A nanobody against a helical face of a DHHA1 domain

A surface that sets greasy side chains beside charged ones asks a binder to bury the former without stranding the latter. This site, on a DHHA1 domain-containing protein from Poales, posed that problem: its helices exposed proline, leucine, isoleucine and methionine next to glutamates, with lysine and arginine on the neighbouring loops. All structures and binding effects described here were computed, not measured.

Target sequence: MWWCHQGLPIMVFSTDEASNKAVIYAGVPADAPNGFKVLDWLTPSIAPLKGKGGGGKNGLAQGQGSDASRVKEAMELATQIASMKLS

Starting nanobody sequence: DVQLVESGGGLVQPGGSLRLSCAASGDISEIVFRGWYRQAPGKQRELVATIVEDYPPIYADSVKGRFTISRDNAKNTVYLQMNSLRPEDTAVYYCNARIRNSDGSSRRYWGQGTLVTVSS

A model of the two together, with the target as the first chain:
């Protein structure tokens, strides 16, 4: 796998339980496969949070979600989509 | 509890087509996401297509343009239309879903698998 010795994509979830909000930051390495676009990864991953994302420049994106109780489901989606695109 | 049941596998020649179905039944409050995995002999199971709510489906590069995932939410059923099949597509295909039950818990469920063999 040509990803084996390169930086890995990362998605970070920051939640505020009091407001039931989440902020999500996503980054893909500069040497990511040609078709692995950070917004195409972020946007479906944060759907369980009722989330919306933006950015995408320089492999960086961010999003917000209004249902922070479902972060585990979003994290699982993020992992699955990344592994599908990085295999 | 929830049960996923796949059907539609079989033997087909290269270039042929098959349509897989996966019906979900049981205690289903919400289907969070679902998709199709496959596992060829001696290989790791890989996700080939997934569908999340109303977002465009997501495909592995190896099947993009040839496979189409779709759903019928009234029947809690997801499909995989497989066209232009190649010997490399030979695998057991598994349906998978994350499903929220009536008690609010959320679990991953797997079907039993359906064998697809692409061979002349």
């Amino acid at each position: 796998m040509w990803w084996c010795h390169q930086g890995l994509p990362i998605m970070v979830f920051s939640t505020d339980e009091a407001s039931n909000k989440a902020v999500i930051y996503a980054g893909v390495p500069a040497d990511a496969p040609n078709g692995f676009k950070v917004l195409d990864w972020l946007t479906p991953s944060i759907a369980p949070l009722k989330g919306k994302g933006g950015g995408g420049k320089n492999g960086l994106a961010q999003g917000q979600g209004s249902d922070a109780s479902r972060v585990k489901e979003a994290m699982e989606l993020a992992t699955q989509i990344a592994s599908m695109k990085l295999s | 509890d929830v049960q996923l049941v796949e059907s539609g596998g079989g033997l087909v020649q290269p270039g042929g087509s098959l349509r897989l179905s996966c019906a979900a039944s049981g205690d289903i409050s919400e289907i969070v996401f679902r998709g199709w995995y496959r596992q060829a002999p001696g290989k790791q199971r890989e996700l080939v297509a997934t569908i999340v709510e109303d977002y465009p489906p997501i495909y592995a590069d190896s099947v993009k343009g040839r496979f189409t995932i779709s759903r019928d939410n009234a029947k809690n059923t997801v499909y995989l239309q497989m066209n232009s099949l190649r010997p490399e597509d030979t695998a057991v295909y598994y349906c998978n879903a994350r499903i929220r039950n009536s008690d609010g818990s959320s679990r991953r469920y797997w079907g039993q698998g359906t064998l697809v063999t692409v061979s002349s």

Numbering runs sequentially along each chain, without an antibody scheme. All substitutions were in the nanobody, and each mutant was built on and compared with the best design so far, the template.

The first mutant was E30N/I58V. In CDR1, E30 had formed a salt bridge with target R70, and in CDR2, I58 had rested on target P44, I81 and M84. The pair likely made the nanobody a tighter binder, and it became the template. N30 held R70 by a hydrogen bond, V58 kept the same partners, and nanobody Y55 gained a hydrogen bond to the target's G51 backbone. The shorter side chains may have let the loops settle, though neither could be credited alone.

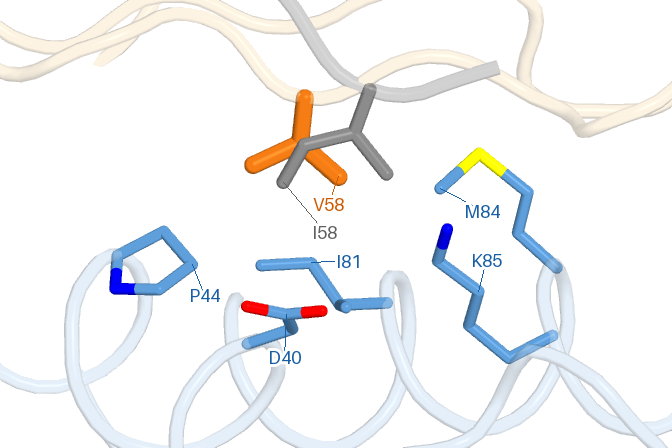
I58V near target P44, I81 and M84, with the old side chain gray, the new one orange and target residues blue. Each close-up shows one of several predicted models, with close polar atoms joined by dashes; the description keeps to bonds found in a majority of the models.

F33G/E53M changed a CDR1 ring that lay against target E73, E76 and L77, and a CDR2 glutamate that only grazed target R70. The model suggested far lower affinity. No reliable complex emerged, plausibly because glycine left the helix uncovered, though the methionine may have contributed.

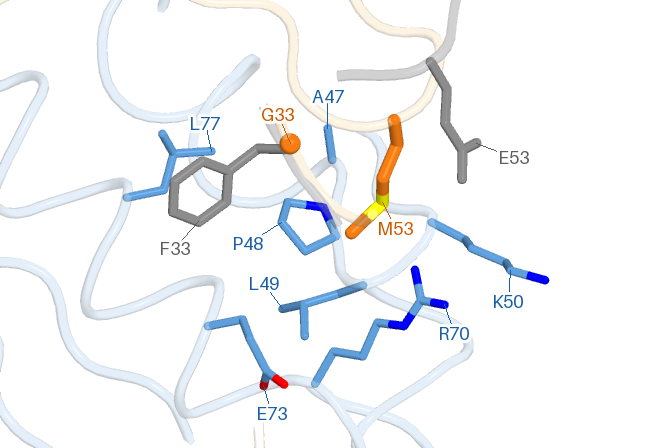
F33G/E53M laid onto the template's pose, near target R70, E73 and L77.

Y55F removed the hydroxyl from the tyrosine that touched target A47 and bonded to the G51 backbone. In this mutant, the predicted interaction was weakened. The ring reached target T43, P44 and A47, but the G51 bond was gone, as was the one from N30 to target R70. The extra packing apparently did not repay those losses.

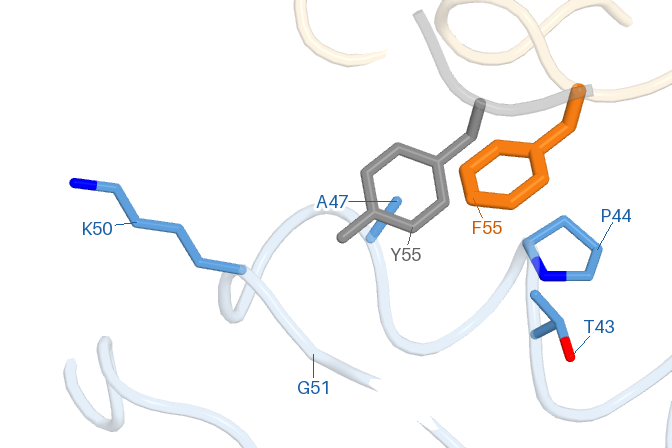
Y55F near target T43, P44, A47 and G51.

R100H/S106Y altered CDR3. R100 had made a salt bridge with target E73 and a hydrogen bond to the S69 backbone, despite lying near the positive R70, while S106 had also bonded to E73. The pair was predicted to weaken binding greatly. No dependable pose was found, perhaps because E73 lost its partners.

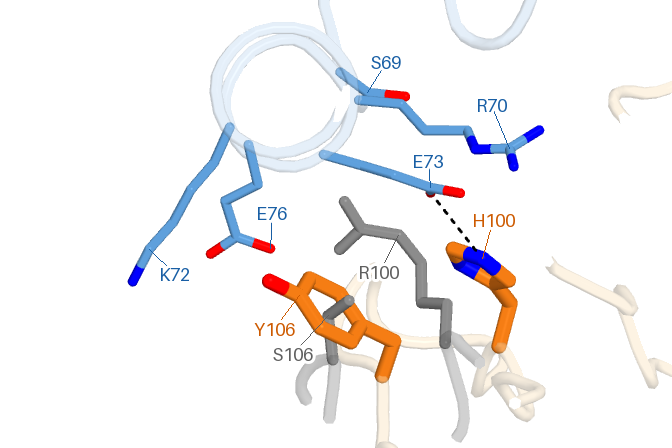
R100H/S106Y near target S69, R70 and E73.

F33W enlarged the ring against target E73, E76 and L77. It likely left the nanobody neither tighter nor looser, so the template stayed. Tryptophan touched the same residues, suggesting room for a bigger aromatic but no reward for it.

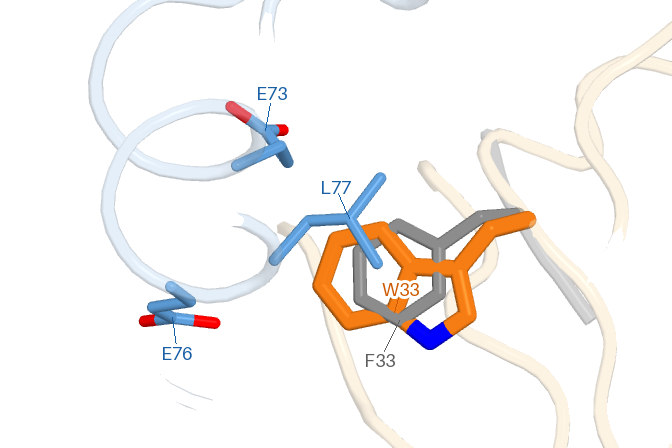
F33W against target E73, E76 and L77.

F33Y/Y55F added a hydroxyl to the ring on that helix and removed the one bonded to target G51. The model put affinity lower than before. Y33 retained only target L77, and F55 only A47. Since Y55F had already fared worse alone, Y33 could not be assigned the blame.

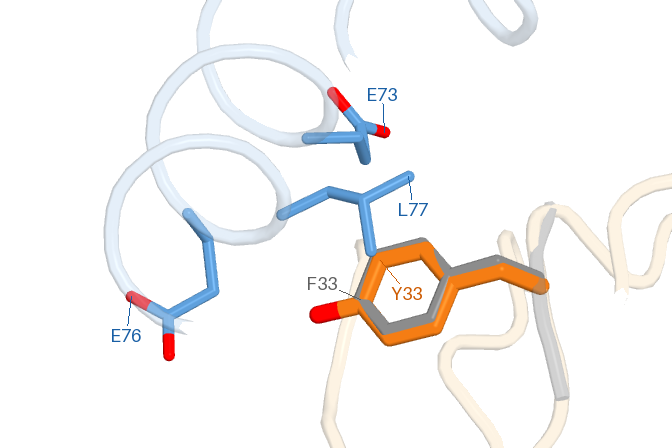
F33Y beside target E73, E76 and L77.

R100N replaced only the arginine linking target E73 and the S69 backbone. The modelled interaction was severely weakened, with no convincing pose. Asparagine can donate hydrogen bonds but is short and neutral, so arginine's reach, its charge or both probably mattered.

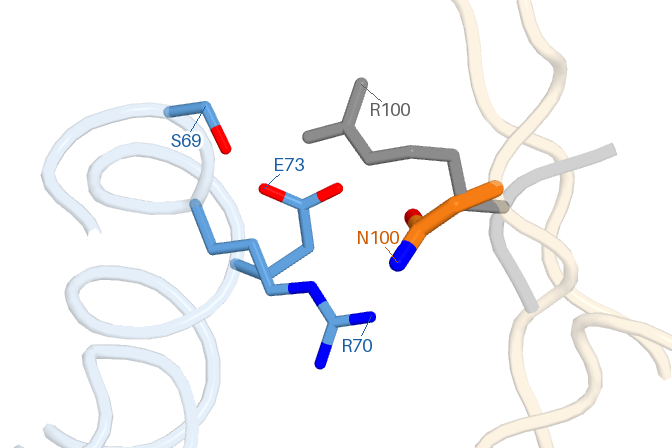
R100N laid onto the template's pose, near target S69, R70 and E73.

F33I/R98S changed the ring over target L77 and a CDR3 arginine that leaned on target E73 and paired with E76. Binding was predicted to fall steeply, and the nanobody found no settled placement. Losing a flat ring and a countercharge together may have stripped the helix of cover.

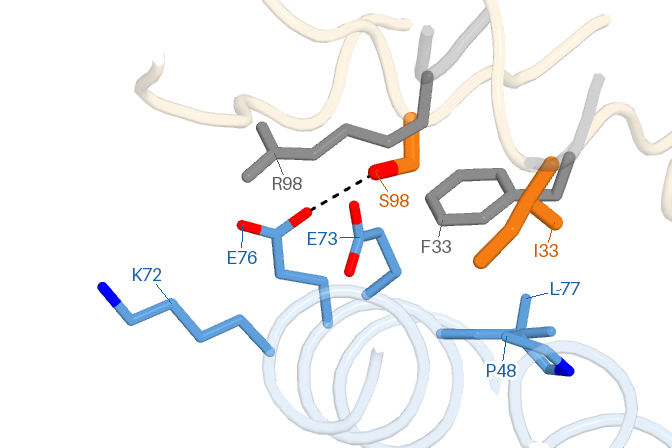
F33I/R98S near target E73, E76 and L77.

Y55L/R100H replaced the residues bonded to the target backbone at G51 and S69. This likely made a far looser binder, without a trustworthy pose. Histidine is shorter than arginine and mostly neutral, so that substitution may have sufficed, leaving leucine's effect unknown.

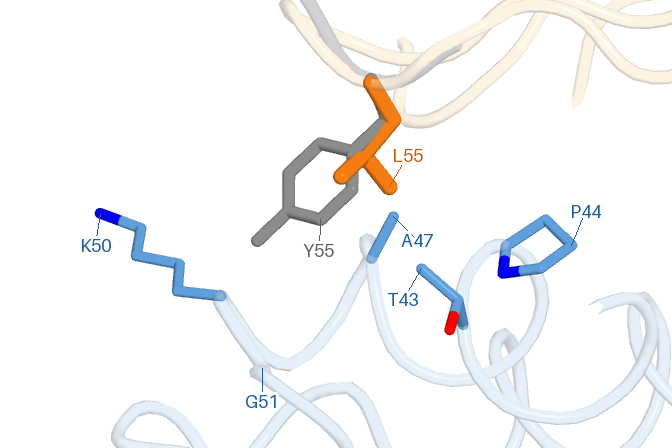
Y55L laid onto the template's pose, near target A47 and G51.

V58L/R108K changed the valine on target P44, I81 and M84 and a CDR3 arginine that lay along target E76 in a salt bridge. The model suggested much lower affinity and could not place the nanobody reliably. Lysine kept the charge, so crowding by leucine was one possible cause, but the two were not separated.

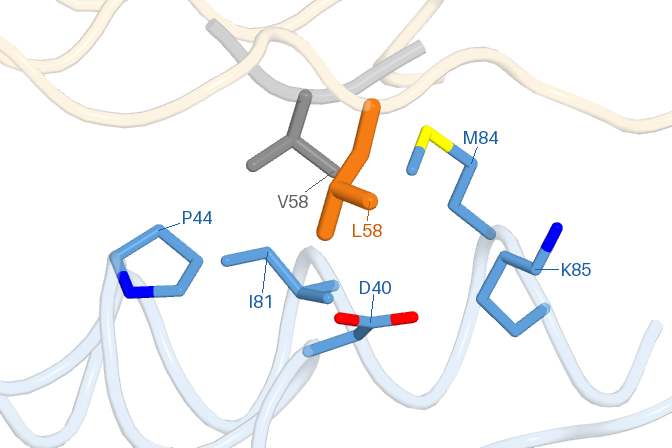
V58L near target P44, I81 and M84.

R108N took that same arginine from target E76. The predicted interaction was strengthened, and this mutant became the template. N108 hydrogen-bonded to E76 and nanobody T50 met target L77, while Y55 lost its G51 bond and V58 slipped off M84. With R98 already pairing with E76, another positive charge may have been unnecessary, although the contacts did not clearly explain the gain.

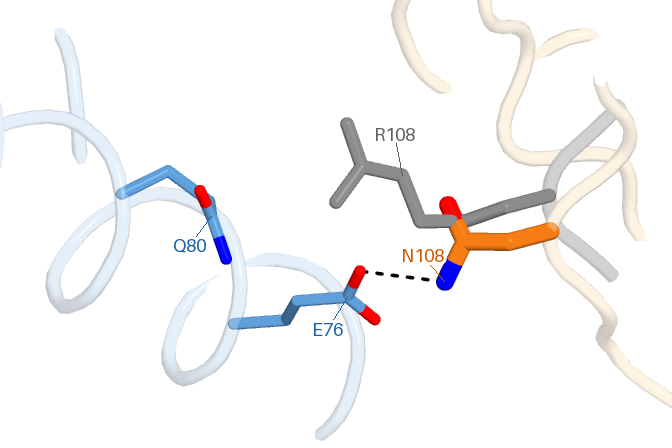
R108N near target E76 and Q80.

V52M/V58F enlarged two CDR2 valines, the first on target A47 and P48, the second on P44. Binding was predicted to weaken sharply. No credible complex formed, possibly because the added bulk held the loop off the helix.

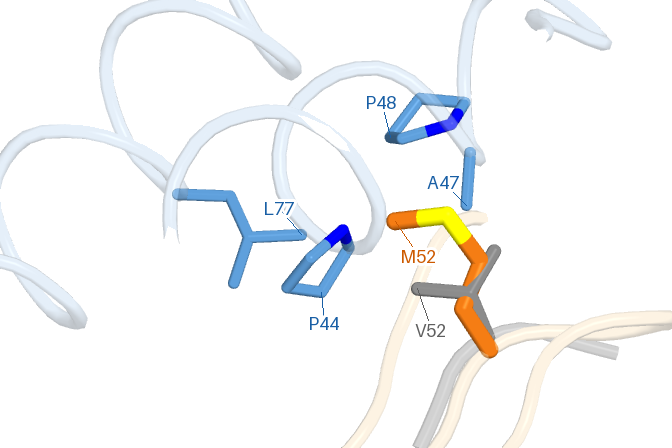
V52M laid onto the template's pose, near target P44, A47 and P48.

Y55I/Y59F replaced tyrosines that touched target A47 and brushed M84, respectively. The nanobody likely bound about as before, and the template was retained. I55 spread across target T43, P44 and A47, and F59 made a backbone hydrogen bond with K85, but N30 let go of R70. The Y55 hydroxyl may have been cheaper to lose here, since this template already lacked its G51 bond.

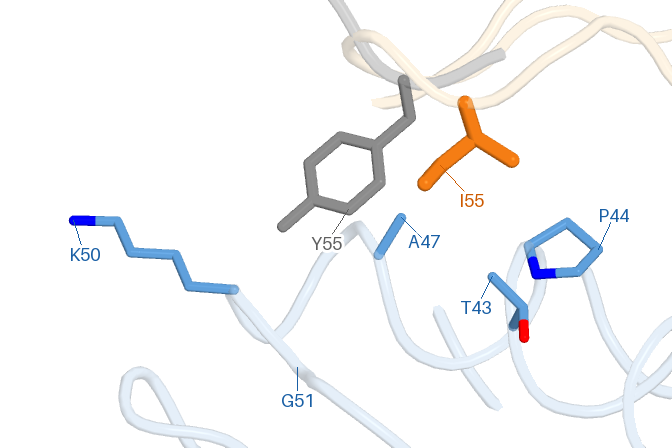
Y55I near target T43, P44 and A47.

N30D/I99V changed the asparagine bonded to target R70 and a CDR3 residue with no persistent contact. The model left affinity about where it was, and neither substitution was kept. D30 formed a salt bridge with R70, while V99 stayed unengaged. At this edge, a charge pair seemed worth little more than a hydrogen bond.

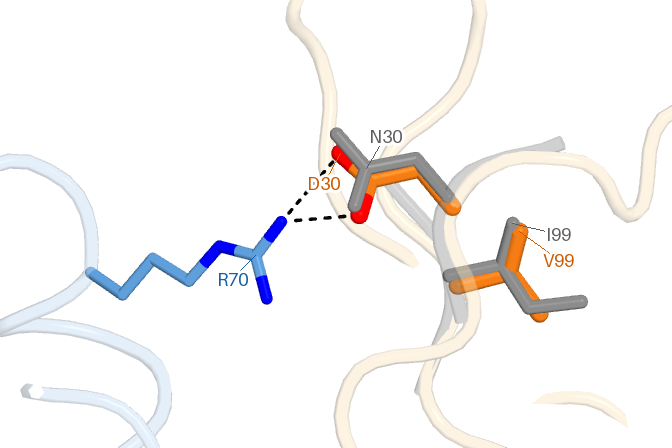
N30D/I99V with target R70.

E53G/R100L removed the glutamate skimming target R70 and the arginine holding E73 and S69. The computed interaction was greatly weakened, leaving no dependable pose. Leucine could make neither of arginine's polar contacts, probably reason enough whatever glycine did.

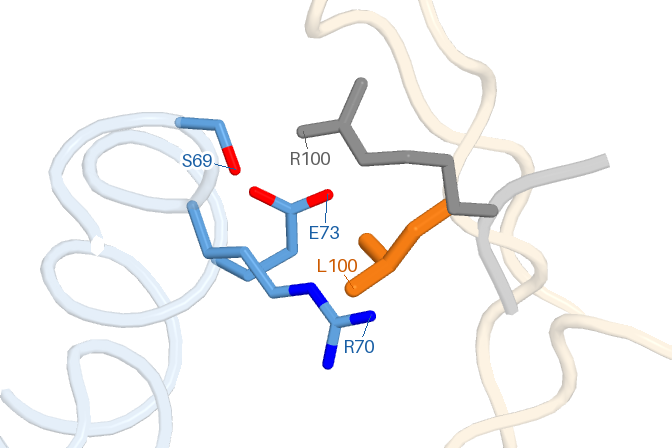
R100L laid onto the template's pose, near target S69, R70 and E73.

F33I/T50S trimmed two residues that both rested on target L77. The pair was predicted to weaken binding drastically, and no clear binding mode remained. Less cover for that leucine was a plausible cause, though neither substitution was tested alone.

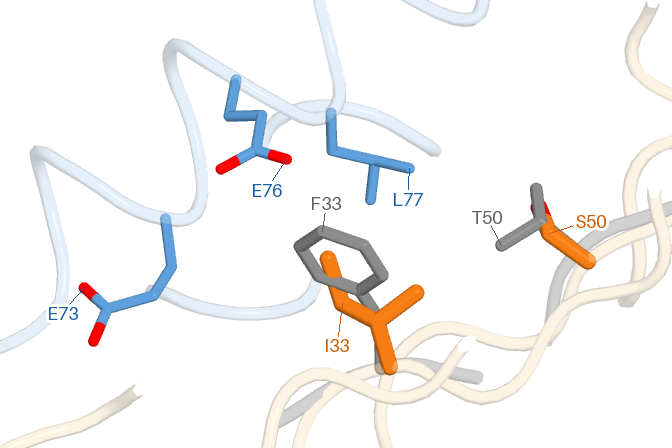
F33I/T50S laid onto the template's pose, near target E73, E76 and L77.

T50M/R100F lengthened the residue on target L77 and put a ring in place of the arginine at E73. This likely made a much looser binder, with no reliable placement. Phenylalanine offered the glutamate no countercharge, which may have masked any effect of methionine.

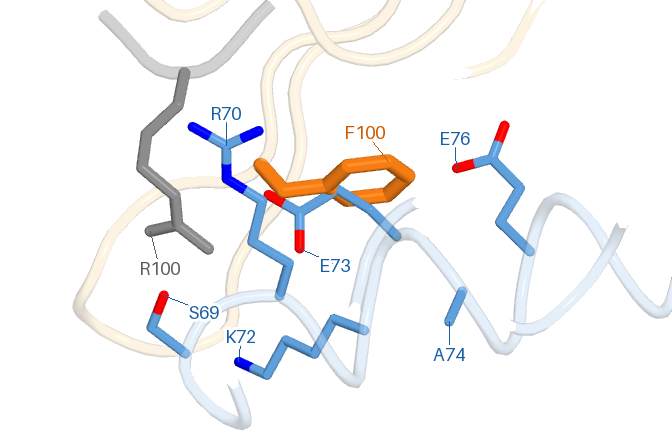
R100F laid onto the template's pose, near target S69, R70 and E73.

I31Y/Y55D changed a CDR1 residue with no lasting target contact and the tyrosine on target A47. The model suggested far lower affinity and gave no convincing complex. Aspartate may have been costly against that nonpolar patch, or Y31 may have disturbed its own loop.

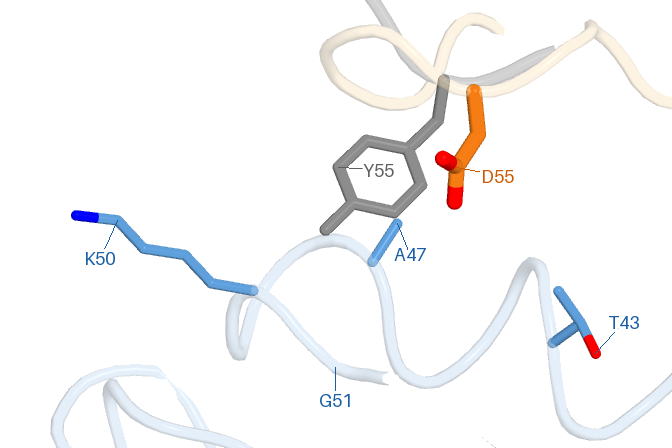
Y55D laid onto the template's pose, near target T43, A47 and K50.

E53D/V58P shortened the glutamate that skirted target R70 and replaced the valine on target P44. The predicted interaction was strengthened, and both substitutions were kept. D53 formed a salt bridge with target K50, and P58 covered P44, I81 and M84. Nanobody Y55 regained its G51 bond, T50 reached target I81, and Y59 made a backbone hydrogen bond with K85. A better-placed charge and a compact, rigid ring could each have helped.

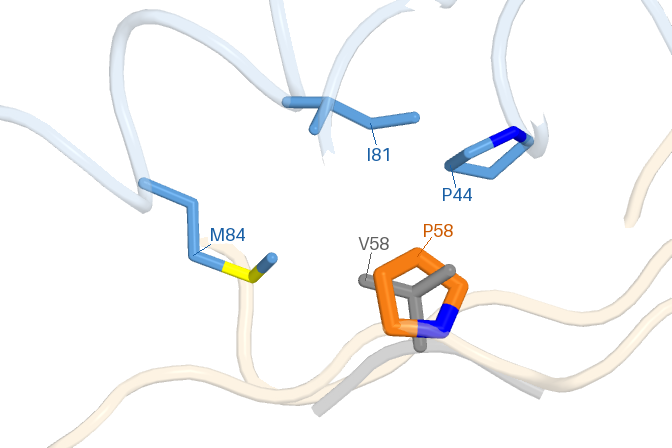
V58P against target P44, I81 and M84.

That mutant was the best overall. It differed from the start by E30N/E53D/I58P/R108N and was predicted to bind far better, in a confidently modelled pose.

Final nanobody sequence: DVQLVESGGGLVQPGGSLRLSCAASGDISNIVFRGWYRQAPGKQRELVATIVDDYPPPYADSVKGRFTISRDNAKNTVYLQMNSLRPEDTAVYYCNARIRNSDGSSRNYWGQGTLVTVSS

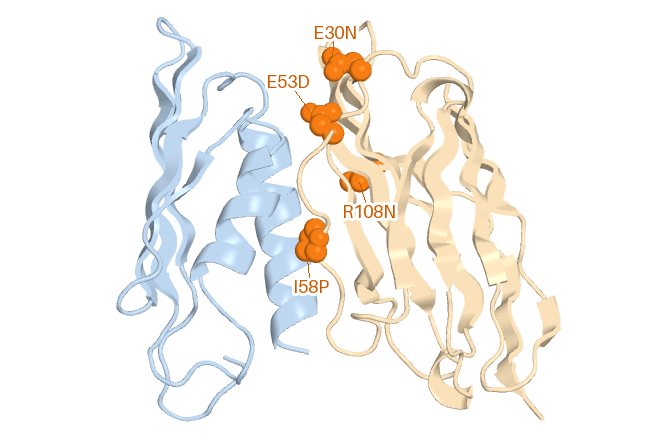
The final complex, with the target pale blue, the nanobody pale orange and side chains that differ from the start as orange spheres.

On the target's acidic patch, the predictions favored arginine at nanobody position 100, reaching E73 and the S69 backbone, supported by S106 and R98. At 108, neutral asparagine suited target E76 better than arginine. Position 33 accepted phenylalanine or tryptophan over target L77. The best design placed proline at 58 on the target's hydrophobic patch, aspartate at 53 by target K50, tyrosine at 55 by G51, and asparagine at 30 by R70. Its framework residues Y37, L47 and A60, never varied, covered the target's Q80 to M84 stretch.

Above all, the predictions argued against replacing R100. More tentatively, since these came only in paired substitutions, they disfavored a nonaromatic residue at 33, added bulk at 52 or 58, and an acid at 55.